The residue that stands out at this site is the serine of a DSL motif, where carrier domains normally bear their phosphopantetheine arm. The target is the carrier domain of the non-reducing polyketide synthase PKS1 from Zymoseptoria tritici, and the binder is an antibody Fv. All structures and outcomes here are computed predictions, not measurements.

Target: SDDVGDVSIARHIIAQEMGVDISEVTDDAELAEMGMDSLMSLTILGELREKTGIDLPGTFLMTNPTLVDIENALGMRP

Starting Fv: VH: EVQLVESGGGVVQPGRSLRLSCAASGFTISDSYMHWVRQAPGRGLEWVAVIEKGRDEKHYVDSVKGRFTISRDNSKNTLYLQMNSLRAEDTAVYFCASTIDGFPAALHYWGQGTLVTVSS VL: DIQMTQSPSSLSASVGDRVTITCRASQSKYFLLNWYQQKPGKAPNLLIFAASNLQSGVPSRFSGSGSGTEFTLTISSLQPEDFAAYYCLQLTSSASTFGQGTRLEIK

Co-folded model of the target and the binder:
Amino acid sequence: SDDVGDVSIARHIIAQEMGVDISEVTDDAELAEMGMDSLMSLTILGELREKTGIDLPGTFLMTNPTLVDIENALGMRP
Amino acid sequence: EVQLVESGGGVVQPGRSLRLSCAASGFTISDSYMHWVRQAPGRGLEWVAVIEKGRDEKHYVDSVKGRFTISRDNSKNTLYLQMNSLRAEDTAVYFCASTIDGFPAALHYWGQGTLVTVSS
Amino acid sequence: DIQMTQSPSSLSASVGDRVTITCRASQSKYFLLNWYQQKPGKAPNLLIFAASNLQSGVPSRFSGSGSGTEFTLTISSLQPEDFAAYYCLQLTSSASTFGQGTRLEIK
């Protein structure tokens, strides 16, 4: 979806920490192919915990989840 | 063969400035997280700064914020540390260190260090 | 701001002894824990990354363990060349922090 006006805080954090435009952080995004590495993933998880209060496993982002998977894990879907 | 070579250390008075260089060979520095780490004589290691791979995002230890600037010149494959408003407590050997491209799990490569002495 | 508390600060041991050094982080998760060895006048060398993974070329007598906030480096049978300082590092893509170090002296 091209609905960047309703983009979750999770997608904003990911875009900021990866240094990519928010428009690239889509339902289909492949984080590993966009340059996600182990250090970057841990920084993102730390910021997600700070903003949402939810602790995800330290390996979570390195399993190459979809953005929808991440949002589900954070309780961001109705 | 990967090599990191620091230069630019010396004796300077408090309040003055100094720029350190770290010339890298055997890899492209923009593909790695590049760090400065210092060690005061007889003391432990202190992390100072990082510049992230592939972008101009920088982080510093609190004691140097606003005084030190980490930077790189990709055309020269060289990392820099601009140190302004130097204090006696900045006296240390300064090491350049790098993660490995593709596996940034540790500071794998280190230079030999360059000594900075801040003294009246 | 994460702090790393390393203990002991110094330690004397004999060849053949088992030696354990600990690091405690002020917060759990979201960093990679490294262990480094440094000999006098030299740059540090990587021993262990991600808490328990032995770096290529490091002798198997070195091992790392721990998770959360408590991490240990163990030397199972101390050798004369293990006389050195040891540091843990909390590594992130942003700010990182070393423990204060442990000086290991061989009796």

That serine is target S38, between D37 in a loop and L39 in a helix. HC and LC mark the antibody's heavy and light chains, each numbered sequentially. The baseline is the best design so far, and every mutant is made from it.

## Mutant 1

The substitutions are HC Y33V, HC R55K and LC S28P. HC Y33 (CDR-H1) packs against and hydrogen-bonds to target D37, HC R55 (CDR-H2) rests on target G19, and LC S28 (CDR-L1) grazes target R49.

Judged against the baseline, the predicted hold is far looser. No reliable pose emerges. Valine cannot make the tyrosine's hydrogen bond, which may matter, but the three effects are inseparable.

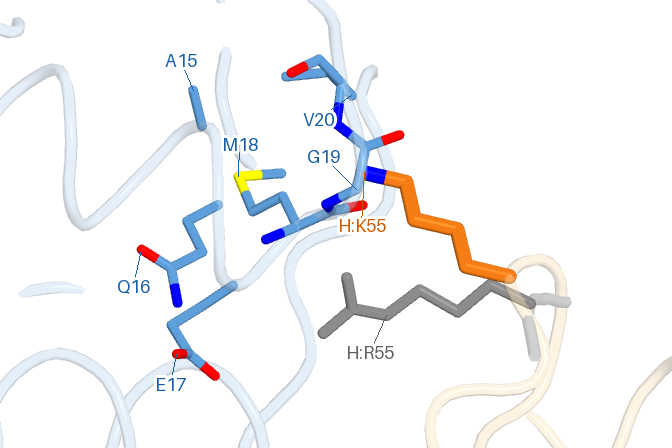
HC R55K overlaid on the baseline pose near target E17 and G19, with the old side chain gray, the new one orange and target residues blue. Only one of the repeated predictions is pictured each time, with dashes for its possible hydrogen bonds; some don't hold up in repeat predictions, and the text doesn't count them.

## Mutant 2

This one combines HC E52K, LC L32V and LC S93R. HC E52 (CDR-H2) sits near the like-charged target E17, and LC L32 (CDR-L1) contacts target L39 and L42. LC S93 (CDR-L3) touches target L39 and M40 and hydrogen-bonds to T43.

The short version: much worse predicted binding. The model cannot place the antibody with confidence. Any relief of charge repulsion may be outweighed by the shorter valine or the bulky arginine.

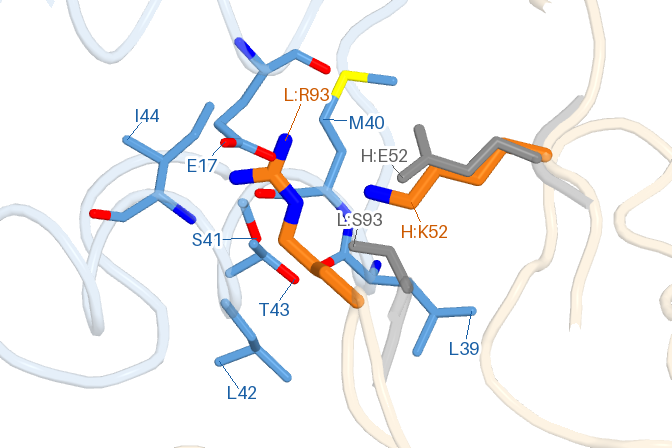
LC S93R and HC E52K overlaid on the baseline pose, with target E17, L39, M40 and T43.

## Mutant 3

LC Y30W stands alone. This CDR-L1 tyrosine lies against target L42, L45, G46 and R49, and hydrogen-bonds to D55 and the L56 backbone.

I'd call it a heavy loser for predicted binding, with no dependable pose. Tryptophan is larger and lacks the hydroxyl, so aromatic character alone seems insufficient here.

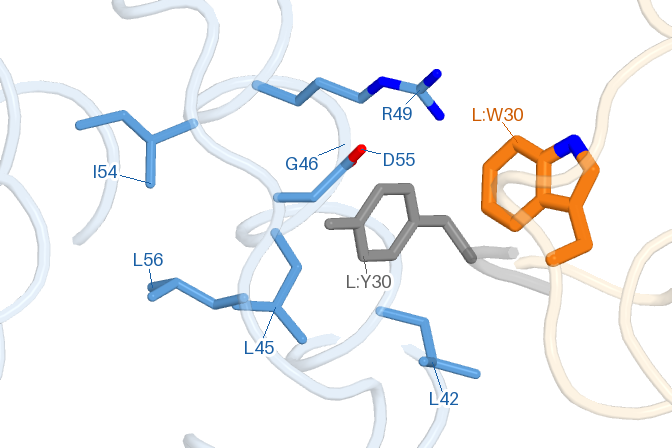
LC Y30W overlaid on the baseline pose, with target L42, L45, R49, D55 and L56.

## Mutant 4

Next come HC P104W, LC Y30K and LC L32M. HC P104 (CDR-H3) and LC L32 both touch target L39, while LC L32 and Y30 share target L42.

Our model estimates that binding falls sharply, and it settles on no pose. Lysine looks ill-suited to the tyrosine's largely nonpolar seat, though either other substitution could contribute.

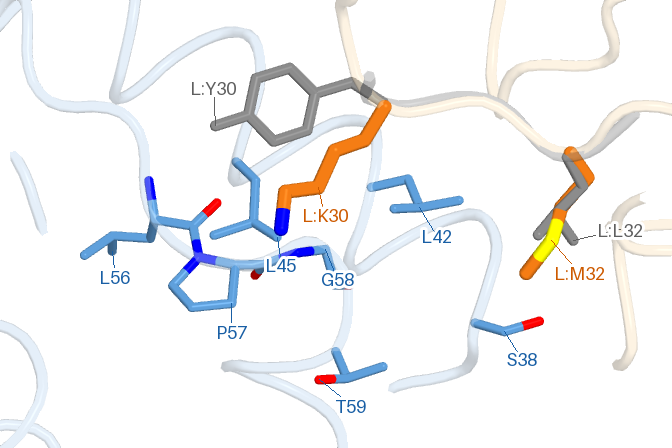
LC Y30K and L32M overlaid on the baseline pose, with target S38, L42, L45 and L56.

## Mutant 5

Here HC Y33F and R55F join LC Y30T and F31W. The old HC residues contact target D37 and G19, respectively. LC Y30 spans target L42 to L56, and its neighbour F31 just brushes target L42.

Relative to the baseline, the modelled grip is much weaker. Its placement is uncertain too. Losing both tyrosines' hydrogen bonds is a plausible cause, but nothing is isolated.

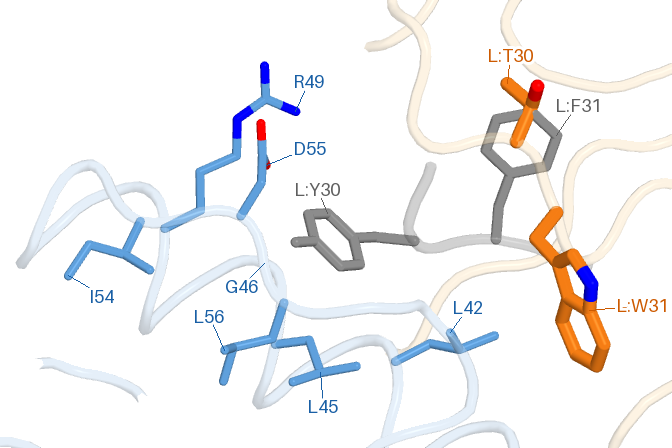
LC Y30T and F31W overlaid on the baseline pose, with target L42, L45, R49 and D55.

## Mutant 6

The substitutions are HC D101A, HC G102N and LC S93Q. The two CDR-H3 residues have no steady target contact, whereas LC S93 meets target L39, M40 and T43.

In short: binding is predicted to improve, and all three carry forward. LC Q93 keeps the serine's contacts, including the hydrogen bond to target T43. HC A101 and N102 stay off the target, but the HC P104 backbone gains a hydrogen bond to target S38. The loop may sit better, or removing an aspartate may suit this acidic target; the credit cannot be divided.

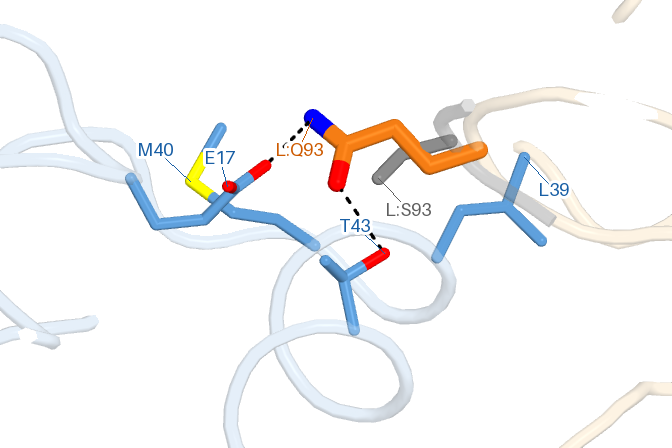
LC S93Q with target E17, L39, M40 and T43.

## Mutant 7

HC T99I changes a CDR-H3 residue with no consistent target contact.

I'd call it a winner for predicted binding, and it joins the baseline. The isoleucine only grazes target L39, while HC P104 loses its packing there and HC R55 loses a hydrogen bond to the target E17 backbone. A nonpolar side chain beside leucine is reasonable, but these contacts do not really explain the gain.

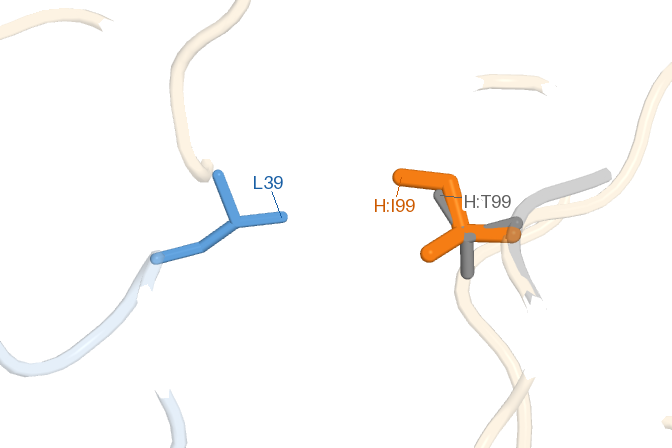
HC T99I beside target L39.

## Mutant 8

LC Q93Y replaces the glutamine that lies against target L39 and M40 and hydrogen-bonds to T43.

The model estimates greatly diminished binding and finds no trustworthy pose. Tyrosine can hydrogen-bond, but its rigid ring probably cannot fit with the hydroxyl in the right place.

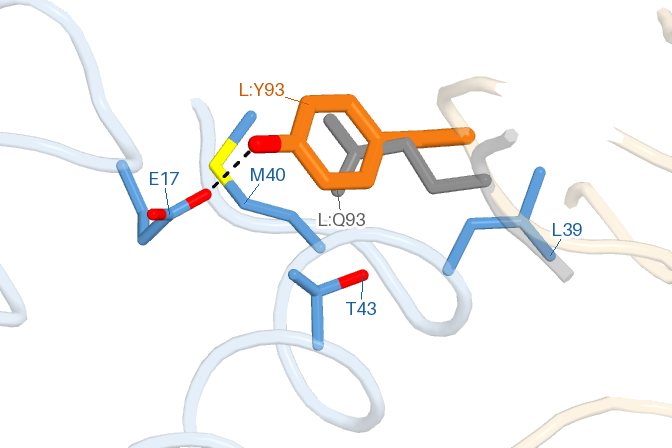
LC Q93Y with target E17, L39, M40 and T43.

## Mutant 9

This mutant carries HC K53R, HC I100Q, LC K29G and LC A95K. HC K53 (CDR-H2) forms a salt bridge with target D37, and LC K29 skims target R49. HC I100 and LC A95 make no lasting contact.

Judged against the baseline, the predicted hold is firmer, so all four stay. HC R53 keeps the salt bridge, LC G29 still skims target R49, and the other two remain clear of the target. HC I99 now packs against target L39, although hydrogen bonds from LC Y30 to target D55 and from the LC S28 backbone to target R49 disappear. Arginine may pair better with the carboxylate, or dropping a lysine near target R49 may ease repulsion; neither is tested alone.

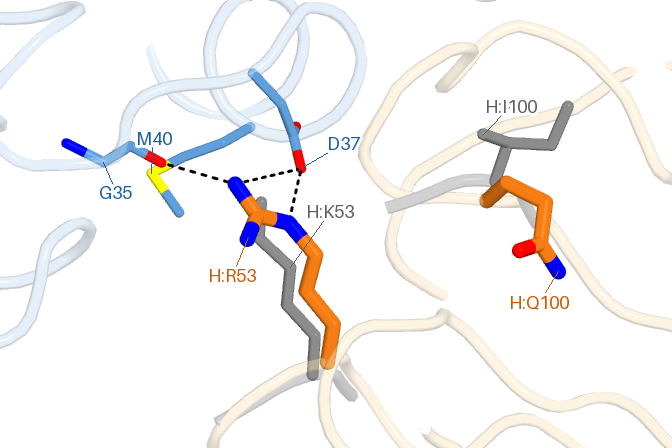
HC K53R and I100Q with target G35, D37 and M40.

## Mutant 10

HC Y33P swaps out the tyrosine that hydrogen-bonds to target D37 and now packs against both D37 and L39.

The upshot: binding is expected to be far worse. Proline makes no steady contact, HC I99 loses its packing on target L39, and HC P104 loses its bond to target S38. LC Y30 regains its bond to target D55, which does not compensate. The tyrosine probably helps seat the HC, though proline could also distort the loop.

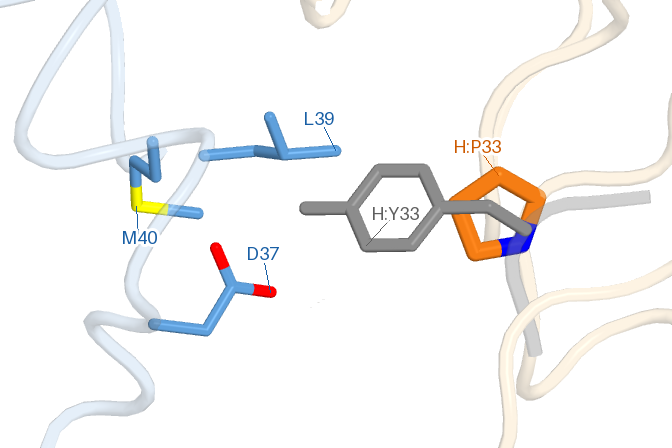
HC Y33P with target D37, L39 and M40.

## Mutant 11

HC R53K and LC Q93S restore starting residues, alongside HC I99P and P104G. HC R53 pairs with target D37, HC I99 touches target L39, and HC P104 contacts target D37 and S38. LC Q93 meets target L39, M40 and T43.

I'd call this a big loser for predicted binding. No convincing pose remains. The restored residues both allowed one originally, so I suspect that moving a proline and adding a glycine reshapes CDR-H3.

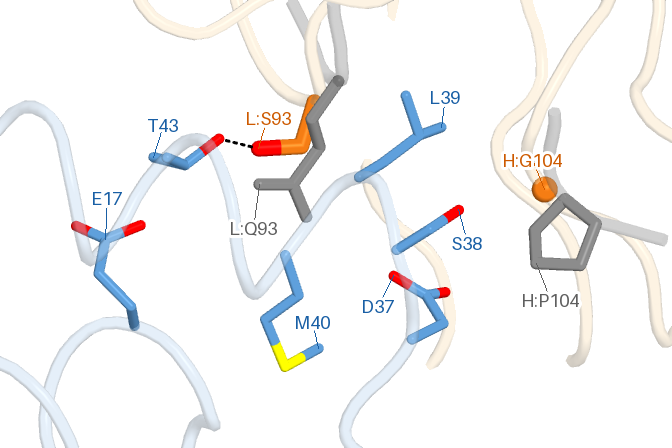
LC Q93S and HC P104G overlaid on the baseline pose, with target D37, S38, L39 and T43.

## Mutant 12

HC I99T reverts the isoleucine that packs against target L39.

Our model estimates essentially unchanged binding, and the baseline keeps isoleucine. Threonine makes no steady contact, but HC P104 resumes packing against target L39. That exchange may cover the loss, and the isoleucine's earlier advantage seems to depend on the surrounding sequence.

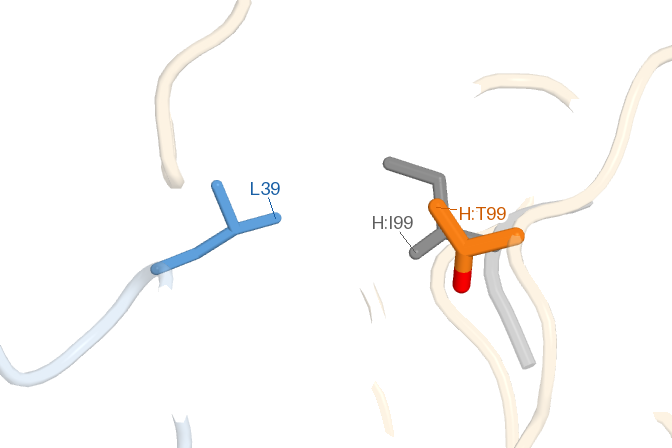
HC I99T beside target L39.

## Mutant 13

Now HC I99Y comes with LC Y30L and L32Y. HC I99 touches target L39, and LC L32 touches target L39 and L42. LC Y30 covers target L42, L45, G46, R49, L56 and G58, hydrogen-bonding to the L56 backbone.

Against the baseline, the computed hold is far looser. Both new tyrosines contact target S38 and L39, HC Y99 hydrogen-bonding to S38, and HC A105 also reaches target L39. However, LC L30 retains only target L42 and L45, and HC P104 loses target D37 and S38. The added bulk may displace CDR-H3, while leucine gives up much of the old tyrosine's reach.

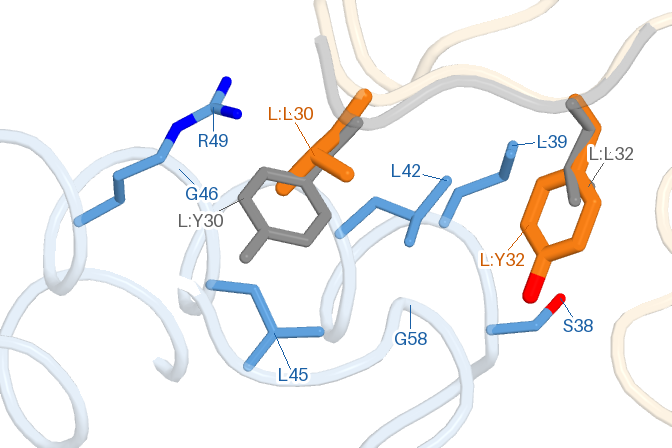
LC Y30L and L32Y with target S38, L39, L42, L45 and R49.

## Mutant 14

The substitutions are HC R53L, LC F31L and LC L32Y. The old residues, in order, form a salt bridge with target D37, brush target L42, and pack against target L39 and L42.

The short version: predicted binding is much weaker. HC L53 merely grazes target D37, LC L31 still brushes target L42, and LC Y32 again extends to target S38. HC A105 gains target L39 and LC Y30 gains target D55, but LC L91 (CDR-L3) loses target L39 and HC P104 again loses target D37 and S38. Both the missing charge and crowding by LC Y32 are plausible causes.

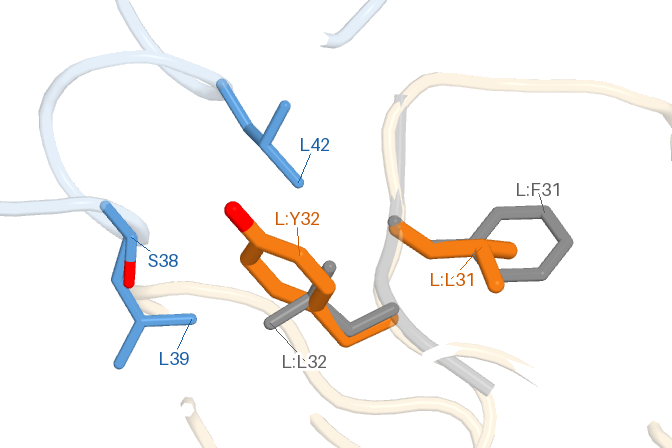
LC L32Y and F31L with target S38, L39 and L42.

## Mutant 15

LC Q93F changes the glutamine that contacts target L39 and M40 and hydrogen-bonds to T43.

I'd rate it a major loser for predicted binding. Phenylalanine packs against all three but cannot make the hydrogen bond, and LC Y30's renewed bond to target D55 is no rescue. Taken with the tyrosine result, this suggests the position wants a polar group without a ring.

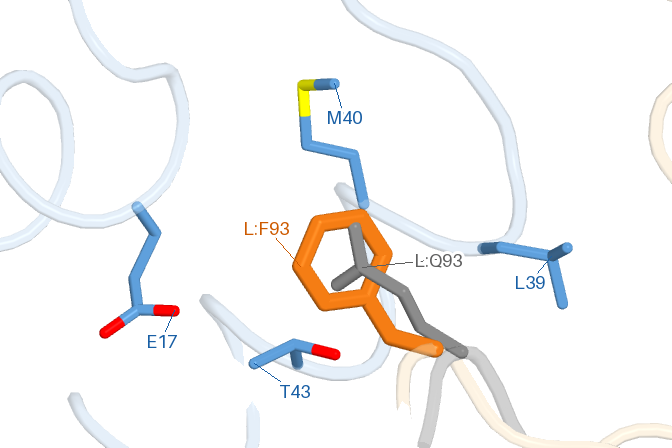
LC Q93F with target E17, L39, M40 and T43.

## Mutant 16

HC Y33W and I99R are combined with LC G29Y and F31I. HC Y33 engages target D37 and L39, and HC I99 adjoins target L39. LC G29 and F31 lightly touch target R49 and L42, respectively.

The model estimates a steep drop in binding and offers no reliable pose. Tryptophan and arginine may overcrowd target L39, although the LC substitutions cannot be cleared.

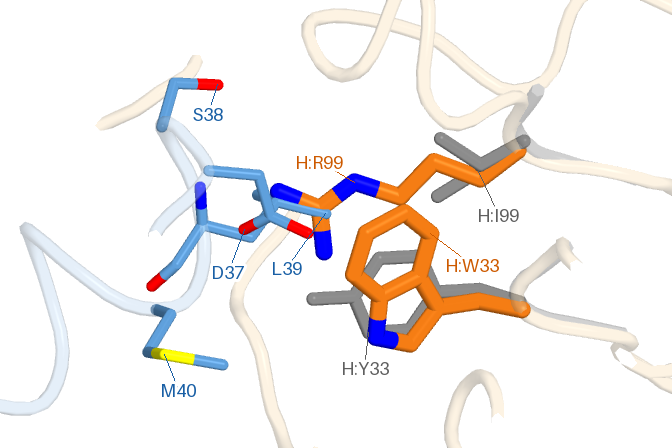
HC Y33W and I99R overlaid on the baseline pose, with target D37, S38, L39 and M40.

## Mutant 17

This mutant has HC R53K, HC P104F and LC F31Y. HC R53 pairs with target D37, HC P104 packs against target D37 and bonds to S38 through its backbone, and LC F31 grazes target L42.

Judged against the baseline, the predicted hold is looser. Lysine keeps the salt bridge and LC Y31 keeps the light contact, but HC F104 only skims target S38. Losing the proline's contacts is the likeliest reason, though it is not isolated.

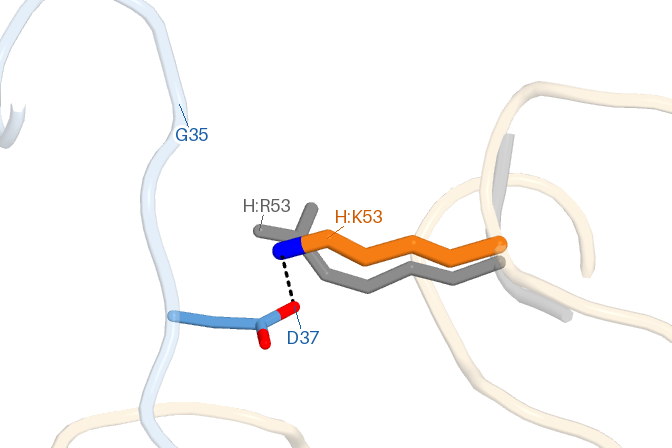
HC R53K with target G35 and D37.

## What the predictions favor

The best design is mutant 9, with a confidently modelled interface and far better predicted binding than the start. It carries HC K53R, T99I, I100Q, D101A and G102N, plus LC K29G, S93Q and A95K.

Final Fv: VH: EVQLVESGGGVVQPGRSLRLSCAASGFTISDSYMHWVRQAPGRGLEWVAVIERGRDEKHYVDSVKGRFTISRDNSKNTLYLQMNSLRAEDTAVYFCASIQANFPAALHYWGQGTLVTVSS VL: DIQMTQSPSSLSASVGDRVTITCRASQSGYFLLNWYQQKPGKAPNLLIFAASNLQSGVPSRFSGSGSGTEFTLTISSLQPEDFAAYYCLQLTQSKSTFGQGTRLEIK

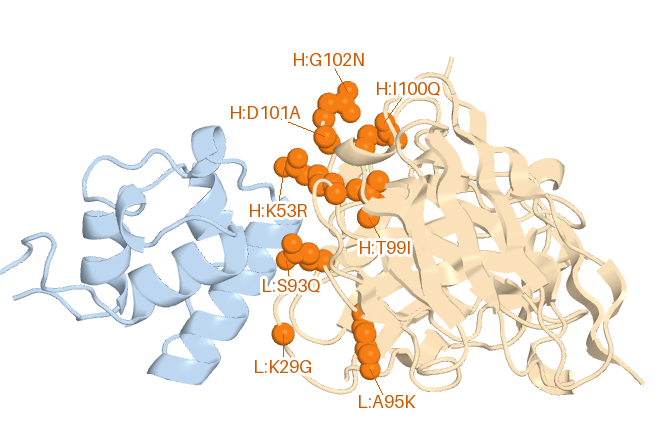
The final complex, with the target pale blue, the antibody pale orange and side chains that differ from the start as orange spheres.

Around target D37 and S38, the predictions favor a hydrogen-bonding tyrosine at HC 33, a positive side chain at HC 53, and proline at HC 104, whose backbone bonds to S38. HC R55 adds a hydrogen bond to the target E17 backbone. Target L39 is enclosed by moderately sized nonpolar residues, LC L32, LC L91 and HC I99, although threonine does about as well at HC 99.

On the LC, the predictions favor tyrosine at 30, lying along target L42 to R49 and bonding to the L56 backbone; its bond to target D55 appears dispensable. LC 93 needs a neutral polar group for target T43, with glutamine in the best design.

The clearest things to avoid, each tested alone, are tryptophan at LC 30, phenylalanine or tyrosine at LC 93, and proline at HC 33. Extra bulk around target S38 and L39, or loss of the charge facing D37, also looks unfavorable, though that evidence comes only from combined substitutions.